# Reading a minibinder interface on a Desulfovibrionaceae lysozyme

An isoleucine at the end of a helix, just ahead of a glycine-asparagine loop, offers a binder both a greasy side chain and nearby backbone for hydrogen bonds. It belongs to our target, a lysozyme from Desulfovibrionaceae, faced here by an 86-residue minibinder. Every structure and every rise or fall in binding below comes from computation, with no measurement to confirm it.

Target sequence: MYNNPLFLKQIKRHEGCKKNKDGLHVAYRCTAKKLTIGYGHNLDANPIPGLILKEKDTINEEQAERLLKADILACIQDLNSHLSWWITLNEARKAVLINMCFNLGITKLLTFKKTLHFIRIGNYKQAAKNMMCSLWSKQVGDGIGGYFDRAEELAKQMQSGKWQEV

Starting binder: MSKKEEKLERLRKMFEGLVEQMPEINEYFQDALEELEENIEKAKKKGLPAAKDLEKLLKEKEEQHYDMVEAMEKIAERYLKEIAKE

This is the structural model for those sequences.
């Protein structure tokens, strides 16, 4: 999964990044005041071994991509440990769970009991419906920037089992 | 390739074969259960006595589906434990 180009394109778009004029990723504090770099990497929670970064420090795209793939792998390990059945899903539905885990963390994802129940039993219509009823969907869904917000896009992908084009 | 590597590769191939089919099988079950539920509701609205027999069948099929889901989850757990040893 963490080498899947469709997934990497989707999660990069959802997380976004901050770059300077030279194309370098710039460290900044997000709205939750966490030091952030690359594609949604939280430096306060996950410091880079051997590298101390401050606001406005930079990394290149190769470094940003290595952080992204490591963060995705950590999500996969959390899903394997807590939601073993997730590996029976197709790639597009696996991507929904990884994206949600990346955004929320595994602890918060596990509170989605109805959604996870419906995914586990293959009732993807009800899973998608319950995804849209959550407080999380209001926080990531603002309706700005085209046809879908993050929650609506992921719910449609869960329901259809097909990658959502941008 | 060591004996452990050969055993893990056989397990991976067996699991991949099962996993390839399971999303379609789960969707088929859910579609079939939804269709049966709709037909039960139609039969109830028409007062058909078979509606109660169909409700019993629906419950039996739901239980069979949950048993399959649980079995696949146990297989997934074993697979994840085996690959974690590598």
């Amino acid at each position: 999964m963490y080498n899947n180009p469709l997934f990497l394109k989707q999660i990069k778009r959802h997380e976004g990044c901050k770059k300077n004029k030279d194309g370098l990723h710039v460290a900044y504090r997000c709205t939750a005041k966490k030091l952030t770099i690359g594609y949604g990497h939280n430096l306060d929670a996950n410091p880079i071994p051997g590298l101390i970064l401050k606001e406005k420090d930079t990394i290149n795209e190769e470094q940003a991509e290595r952080l992204l793939k490591a963060d995705i792998l950590a999500c996969i390990q959390d899903l394997n440990s807590h939601l073993s059945w997730w590996i029976t899903l197709n790639e597009a539905r696996k991507a929904v769970l990884i994206n949600m885990c990346f955004n929320l963390g595994i602890t918060k994802l596990l509170t989605f009991k109805k959604t996870l129940h419906f995914i586990r039993i293959g009732n993807y219509k009800q899973a998608a419906k319950n995804m849209m009823c959550s407080l999380w969907s209001k926080q990531v869904g603002d309706g700005i920037g085209g046809y879908f917000d993050r929650a609506e896009e992921l719910a449609k992908q869960m329901q259809s089992g097909k990658w959502q084009e941008v | 390739m060591s004996k452990k590597e050969e055993k893990l590769e056989r397990l991976r191939k067996m699991f991949e074969g099962l996993v390839e089919q399971m999303p379609e099988i789960n969707e088929y079950f859910q579609d079939a259960l939804e269709e049966l539920e709709e037909n039960i509701e139609k039969a109830k609205k028409k007062g058909l006595p078979a509606a109660k027999d169909l409700e019993k069948l629906l419950k039996e099929k739901e239980e069979q589906h949950y048993d399959m889901v649980e079995a696949m989850e146990k297989i997934a757990e074993r697979y994840l434990k085996e690959i974690a040893k590598e």

That isoleucine is the target's I121. At the start, binder helix 2 meets it through H65, Y66 and V69, while E73 forms a salt bridge with target R120. Helix 1 reaches target I87, T88 and the G122-N123 loop. Each mutant is made from, and compared with, the best design so far. All changes are in the binder, and target residues are labelled as such.

## Mutant 1

What does V19M/Q30R do to helix 1?

Prediction: It ranks far lower and is dropped. V19 lay against target T88, and Q30 hydrogen-bonded to target N123. Both replacements are longer and may overfill their places, but the model finds no reliable pose to check this.

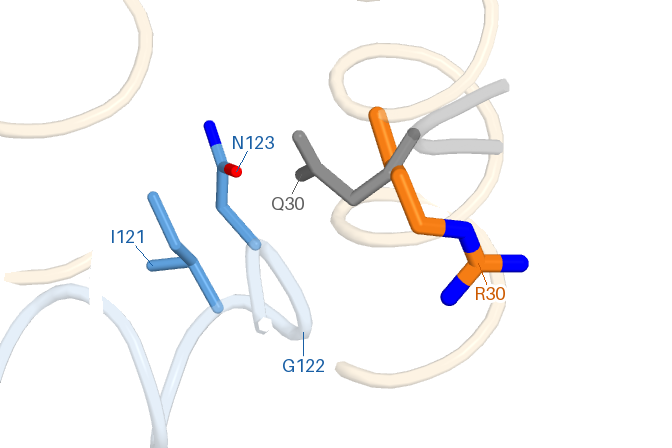
Q30R near target I121, G122 and N123, with the old side chain gray, the new one orange and the target blue. Dashes in these pictures mark polar contacts in a single prediction; the discussion ignores those that don't recur across predictions.

## Mutant 2

How does F15L/E77K fare?

Prediction: Binding becomes much less likely, by the model. F15 in helix 1 covered target I87, and E77 in helix 2 only grazed target S84. Leucine offers less surface and lysine reverses a charge, but with the pose uncertain, neither can be singled out.

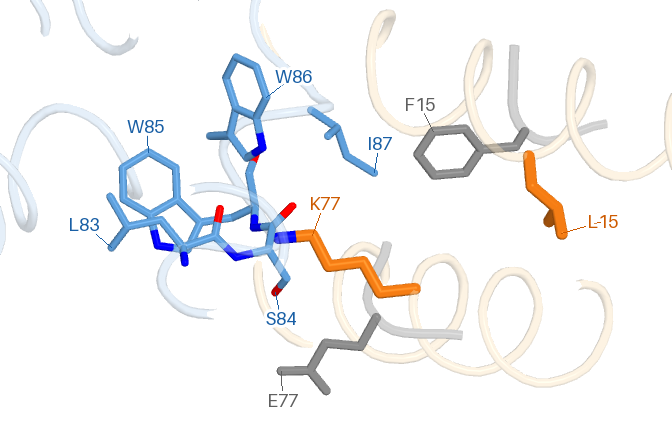
E77K and F15L beside target S84, W85 and I87.

## Mutant 3

What follows from P23G/Y66F?

Prediction: Predicted affinity decreases sharply. P23 in helix 1 brushed target T88 and N90, while Y66 in helix 2 rested on target I121. No dependable pose remains. Glycine may loosen the helix, or the tyrosine hydroxyl may be missed.

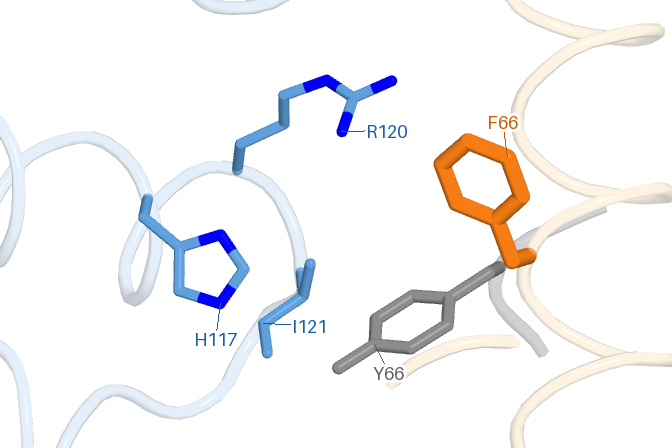
Y66F with target H117, R120 and I121.

## Mutant 4

Where does Q30N/L80H rank?

Prediction: It ranks higher and becomes the best design so far. In helix 1, Q30 hydrogen-bonded to target N123. The shorter N30 still touches it but bonds to the backbone of target I121 and G122, which plausibly suits a compact amide. In helix 2, H80 keeps the contact L80 made with target I87 and gives up target N80 and S84.

The pose shifts too. Binder M22 gains target T88, N26 gains target I121, and E77 hydrogen-bonds to target S84. Binder E27 loses its salt bridge with target R93, and A76 leaves target I87. The two changes share the credit.

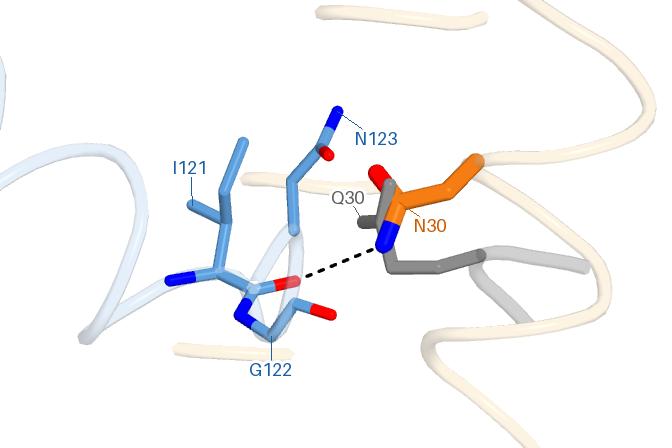
Q30N beside target I121, G122 and N123.

## Mutant 5

What happens with F15R/H80Y?

Prediction: The mutant is far less likely to bind, by the model. F15 and H80 met target I87 from different helices. A charge beside that hydrocarbon, or a larger ring, may fit poorly, though the new pose is too uncertain to tell.

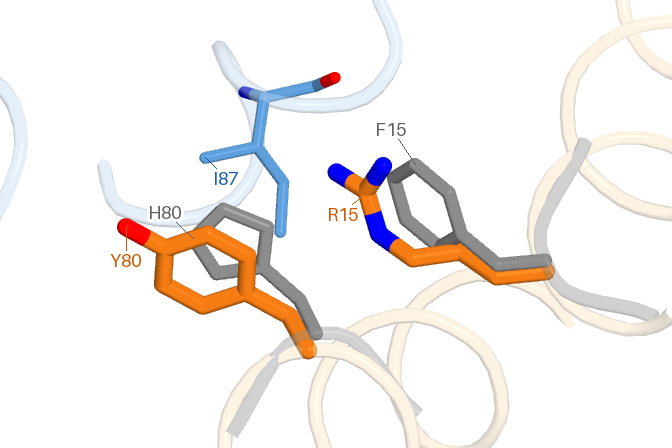
H80Y and F15R around target I87.

## Mutant 6

And with V19F/H80G?

Prediction: The ranking falls steeply, and no convincing pose emerges. Phenylalanine adds bulk where helix 1 met target T88. Glycine removes the ring that sat on target I87 and tends to weaken helices, so either change could be responsible.

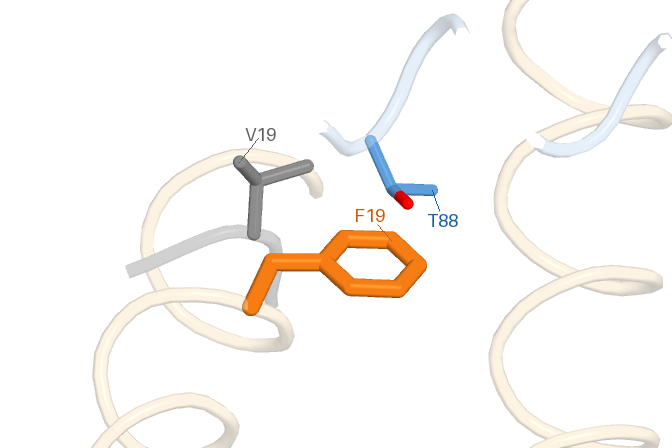
V19F next to target T88.

## Mutant 7

How does helix 1 respond to V19P/E34A?

Prediction: There is a large decrease in predicted affinity. V19 contacted target T88, whereas E34 only skimmed target K125. Proline cannot donate a helical backbone hydrogen bond, making it a suspect, but no trustworthy pose confirms this.

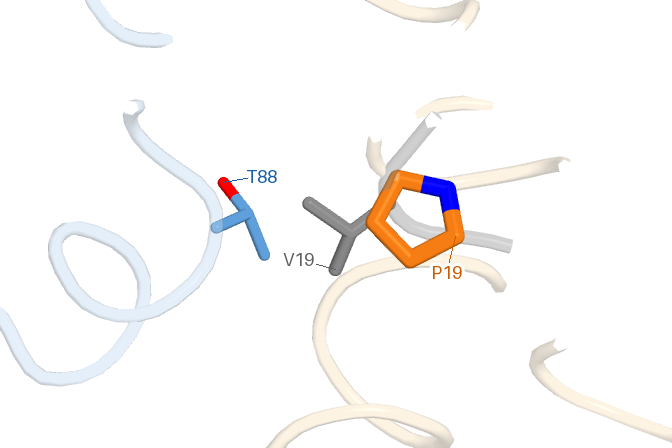
V19P next to target T88.

## Mutant 8

What comes of F15V/N30V, both in helix 1?

Prediction: It ranks much lower, without a settled pose. Valine has less reach than F15 toward target I87. It also lacks the amide with which N30 bonded to the backbone of target I121 and G122, a likely cost.

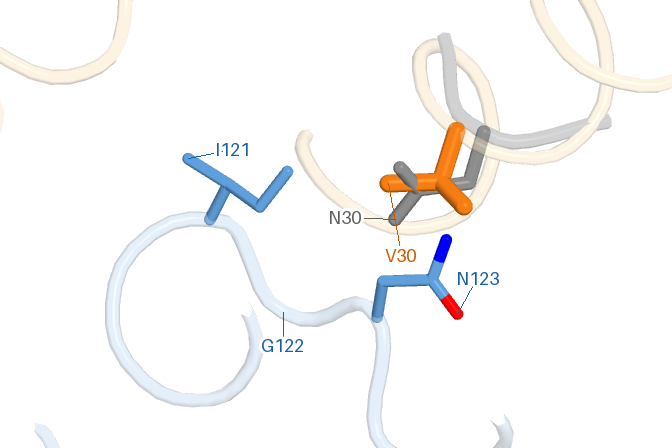
N30V facing target I121, G122 and N123.

## Mutant 9

What is the effect of N26I/V69Q?

Prediction: By the model, binding is far less likely. N26 in helix 1 lay on target I121 and G122, and V69 in helix 2 on target R120 and I121. Trading polar for greasy, and the reverse, may upset the fit around that isoleucine. The new contacts cannot be placed.

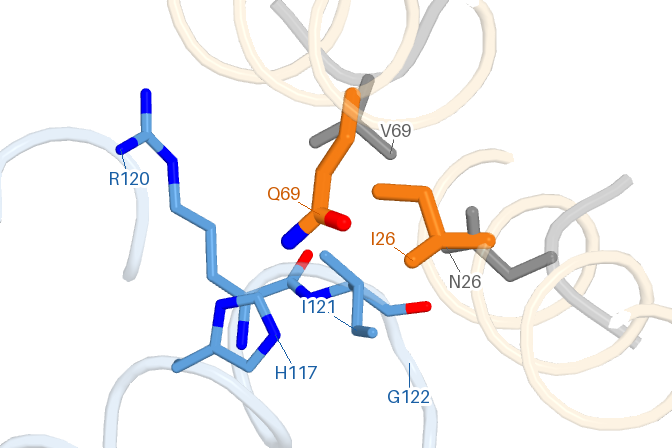
V69Q and N26I with target R120, I121 and G122.

## Mutant 10

How does N30R/E77K compare?

Prediction: Predicted affinity decreases greatly, and the pose is unresolved. N30 bonded to target backbone at I121 and G122, and E77 to target S84. Arginine at 30 also featured in mutant 1, hinting that it is too long here, although it never appears alone.

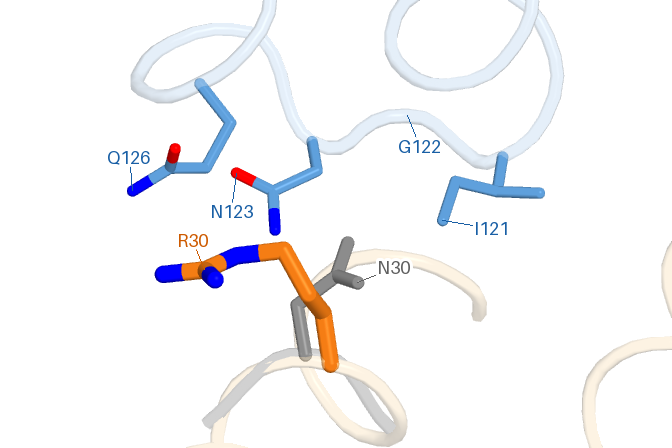
N30R near target I121, G122, N123 and Q126.

## Mutant 11

What about R12K/F29W?

Prediction: This pair ranks higher and is carried forward. Neither helix 1 position touches the target steadily, before or after. Contacts do not explain the gain, though the larger ring might alter the binder's own packing.

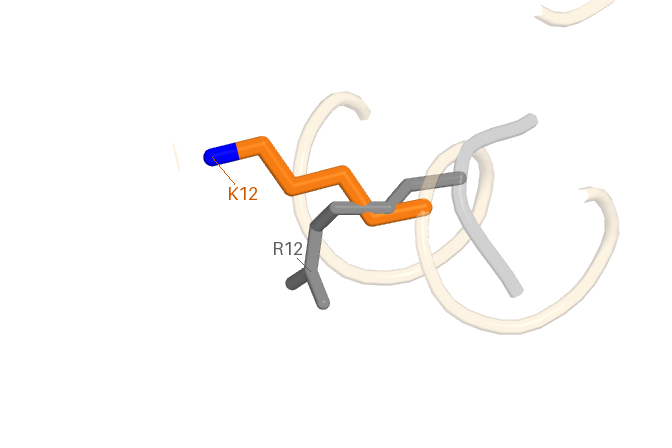
R12K, with no target residue close enough to draw.

## Mutant 12

Where does E34Y/Y66M leave the design?

Prediction: It ranks far below the best design so far. By now E34 in helix 1 forms a salt bridge with target K125, and Y66 in helix 2 touches target H117 and I121 and hydrogen-bonds to target R120. The changes remove both the charge and the hydroxyl, which may be why no clear pose survives.

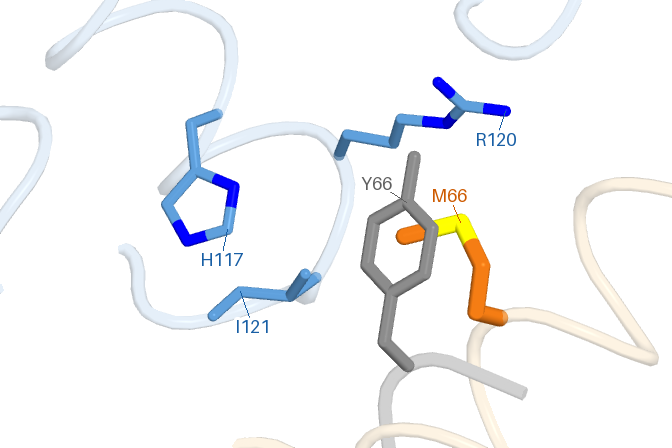
Y66M with target H117, R120 and I121.

## Mutant 13

What does E34Y/E77K bring?

Prediction: The model makes binding much less likely. The glutamates that engaged target K125 and S84 both go, and the binder becomes more positive. With no reliable pose, their effects cannot be separated.

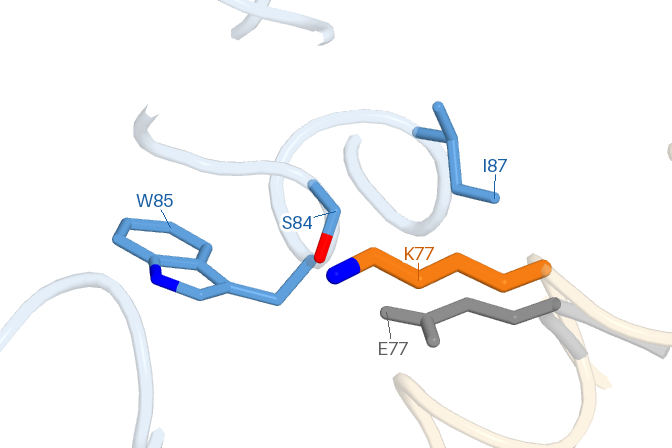
E77K beside target S84, W85 and I87.

## Mutant 14

How does N26Q/E34Y turn out?

Prediction: Again predicted affinity decreases steeply, leaving the pose undefined. Glutamine lengthens the helix 1 side chain that fitted against target I121 and G122. Tyrosine cannot keep the salt bridge to target K125, and its recurrence makes it a suspect.

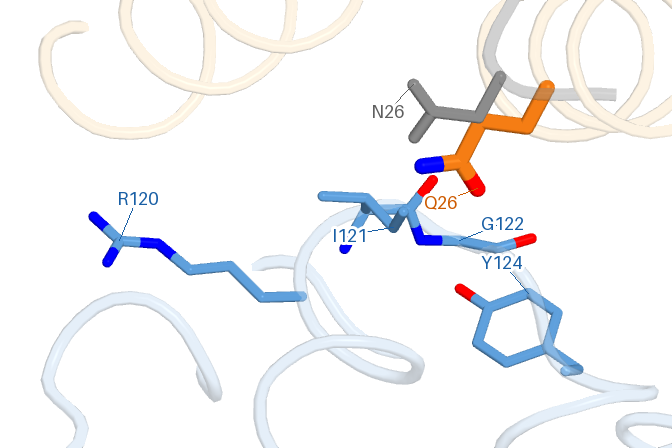
N26Q near target R120, I121, G122 and Y124.

## Mutant 15

What results from A32E/E70K/E77K?

Prediction: Predicted affinity increases, and all three changes are kept. Position 32 in helix 1 still makes no steady target contact, and position 70 in helix 2 still just grazes target R120. K77 retains the hydrogen bond to target S84 and now also lies against it, perhaps thanks to its longer chain. Binder Y66 settles against target R120 as well.

No single change earns the credit. Still, E77K also appeared in mutants 2, 10 and 13, so its partners or background evidently matter.

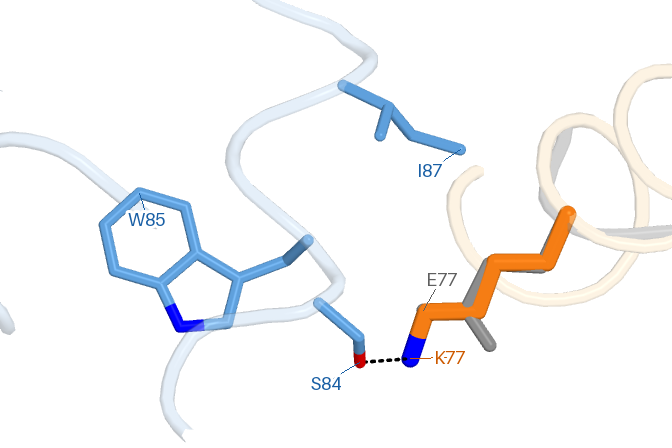
E77K alongside target S84, W85 and I87.

## Mutant 16

What does E34Y/H80L do on this background?

Prediction: It ranks far lower. Y34 lies against target K125 and bonds to its backbone, where E34 now made only glancing contact. L80, however, touches target N80 instead of target I87.

The binder shifts. F15 regains target I87 and P23 meets target L89 and N90, but V19 leaves target T88 and N26 leaves target I121 and G122. The new contacts apparently fail to repay those losses.

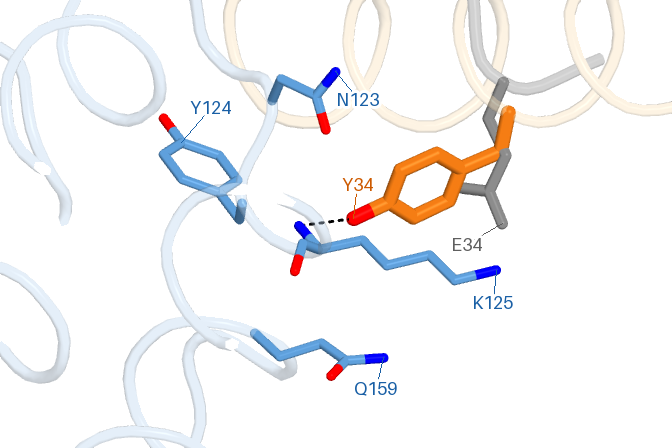
E34Y with target N123, Y124, K125 and Q159.

## Mutant 17

How does N30R/Y66M/D67K perform?

Prediction: This mutant is much less likely to bind, by the model. R30 abandons the backbone bonds of N30, touches target Y124 and comes near target R93, a probable charge repulsion. M66 keeps target R120 and I121 but loses target H117 and the hydrogen bond to R120. Position 67 in helix 2 has no steady contact either way. The pose slides, with the same gains and losses at binder F15, V19, P23 and N26 as in mutant 16.

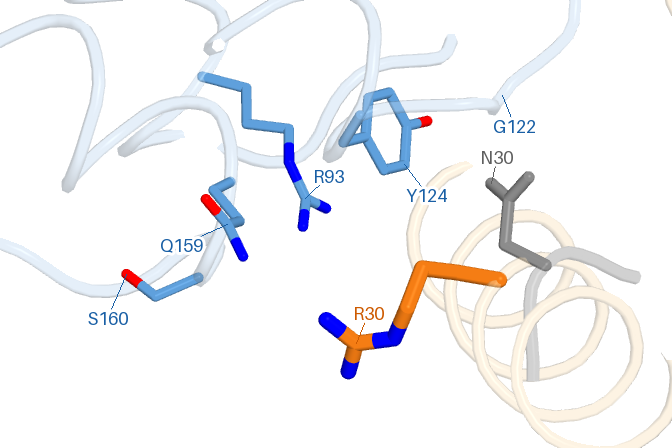
N30R near target R93, G122 and Y124.

## The final design

Mutant 15 is the overall best. It carries R12K/F29W/Q30N/A32E/E70K/E77K/L80H, ranks far above the start and has a confidently predicted interface.

Final sequence: MSKKEEKLERLKKMFEGLVEQMPEINEYWNDELEELEENIEKAKKKGLPAAKDLEKLLKEKEEQHYDMVKAMEKIAKRYHKEIAKE

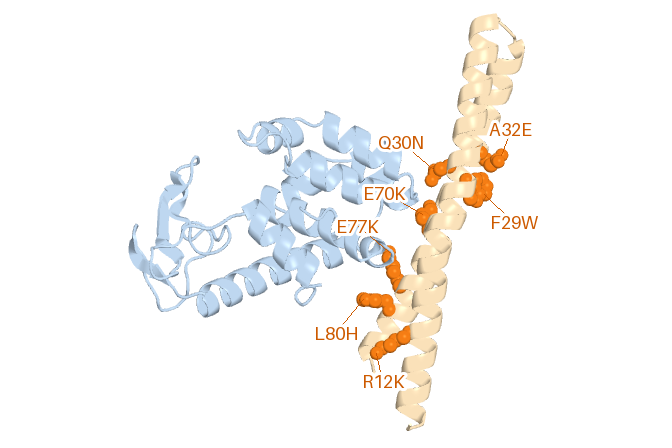
The final complex, target pale blue and binder pale orange, with side chains that differ from the start as orange spheres.

## What this target wants

The predictions favor surrounding target I121 with binder N26, H65, Y66 and V69, while a short amide at 30 bonds to the backbone of target I121 and G122. Target R120 suits a tyrosine at 66 for hydrogen bonding and an acid at 73, which also touches target W85. Nearby, they favor modest nonpolar side chains at 19 and 22 on target T88, lysine at 77 on target S84, and histidine at 80 on target I87.

They disfavor arginine or valine at 30, tyrosine at 34, bulk or proline at 19, and replacing F15, N26, Y66 or H80. Because every change came with others, these warnings are inferences from combinations.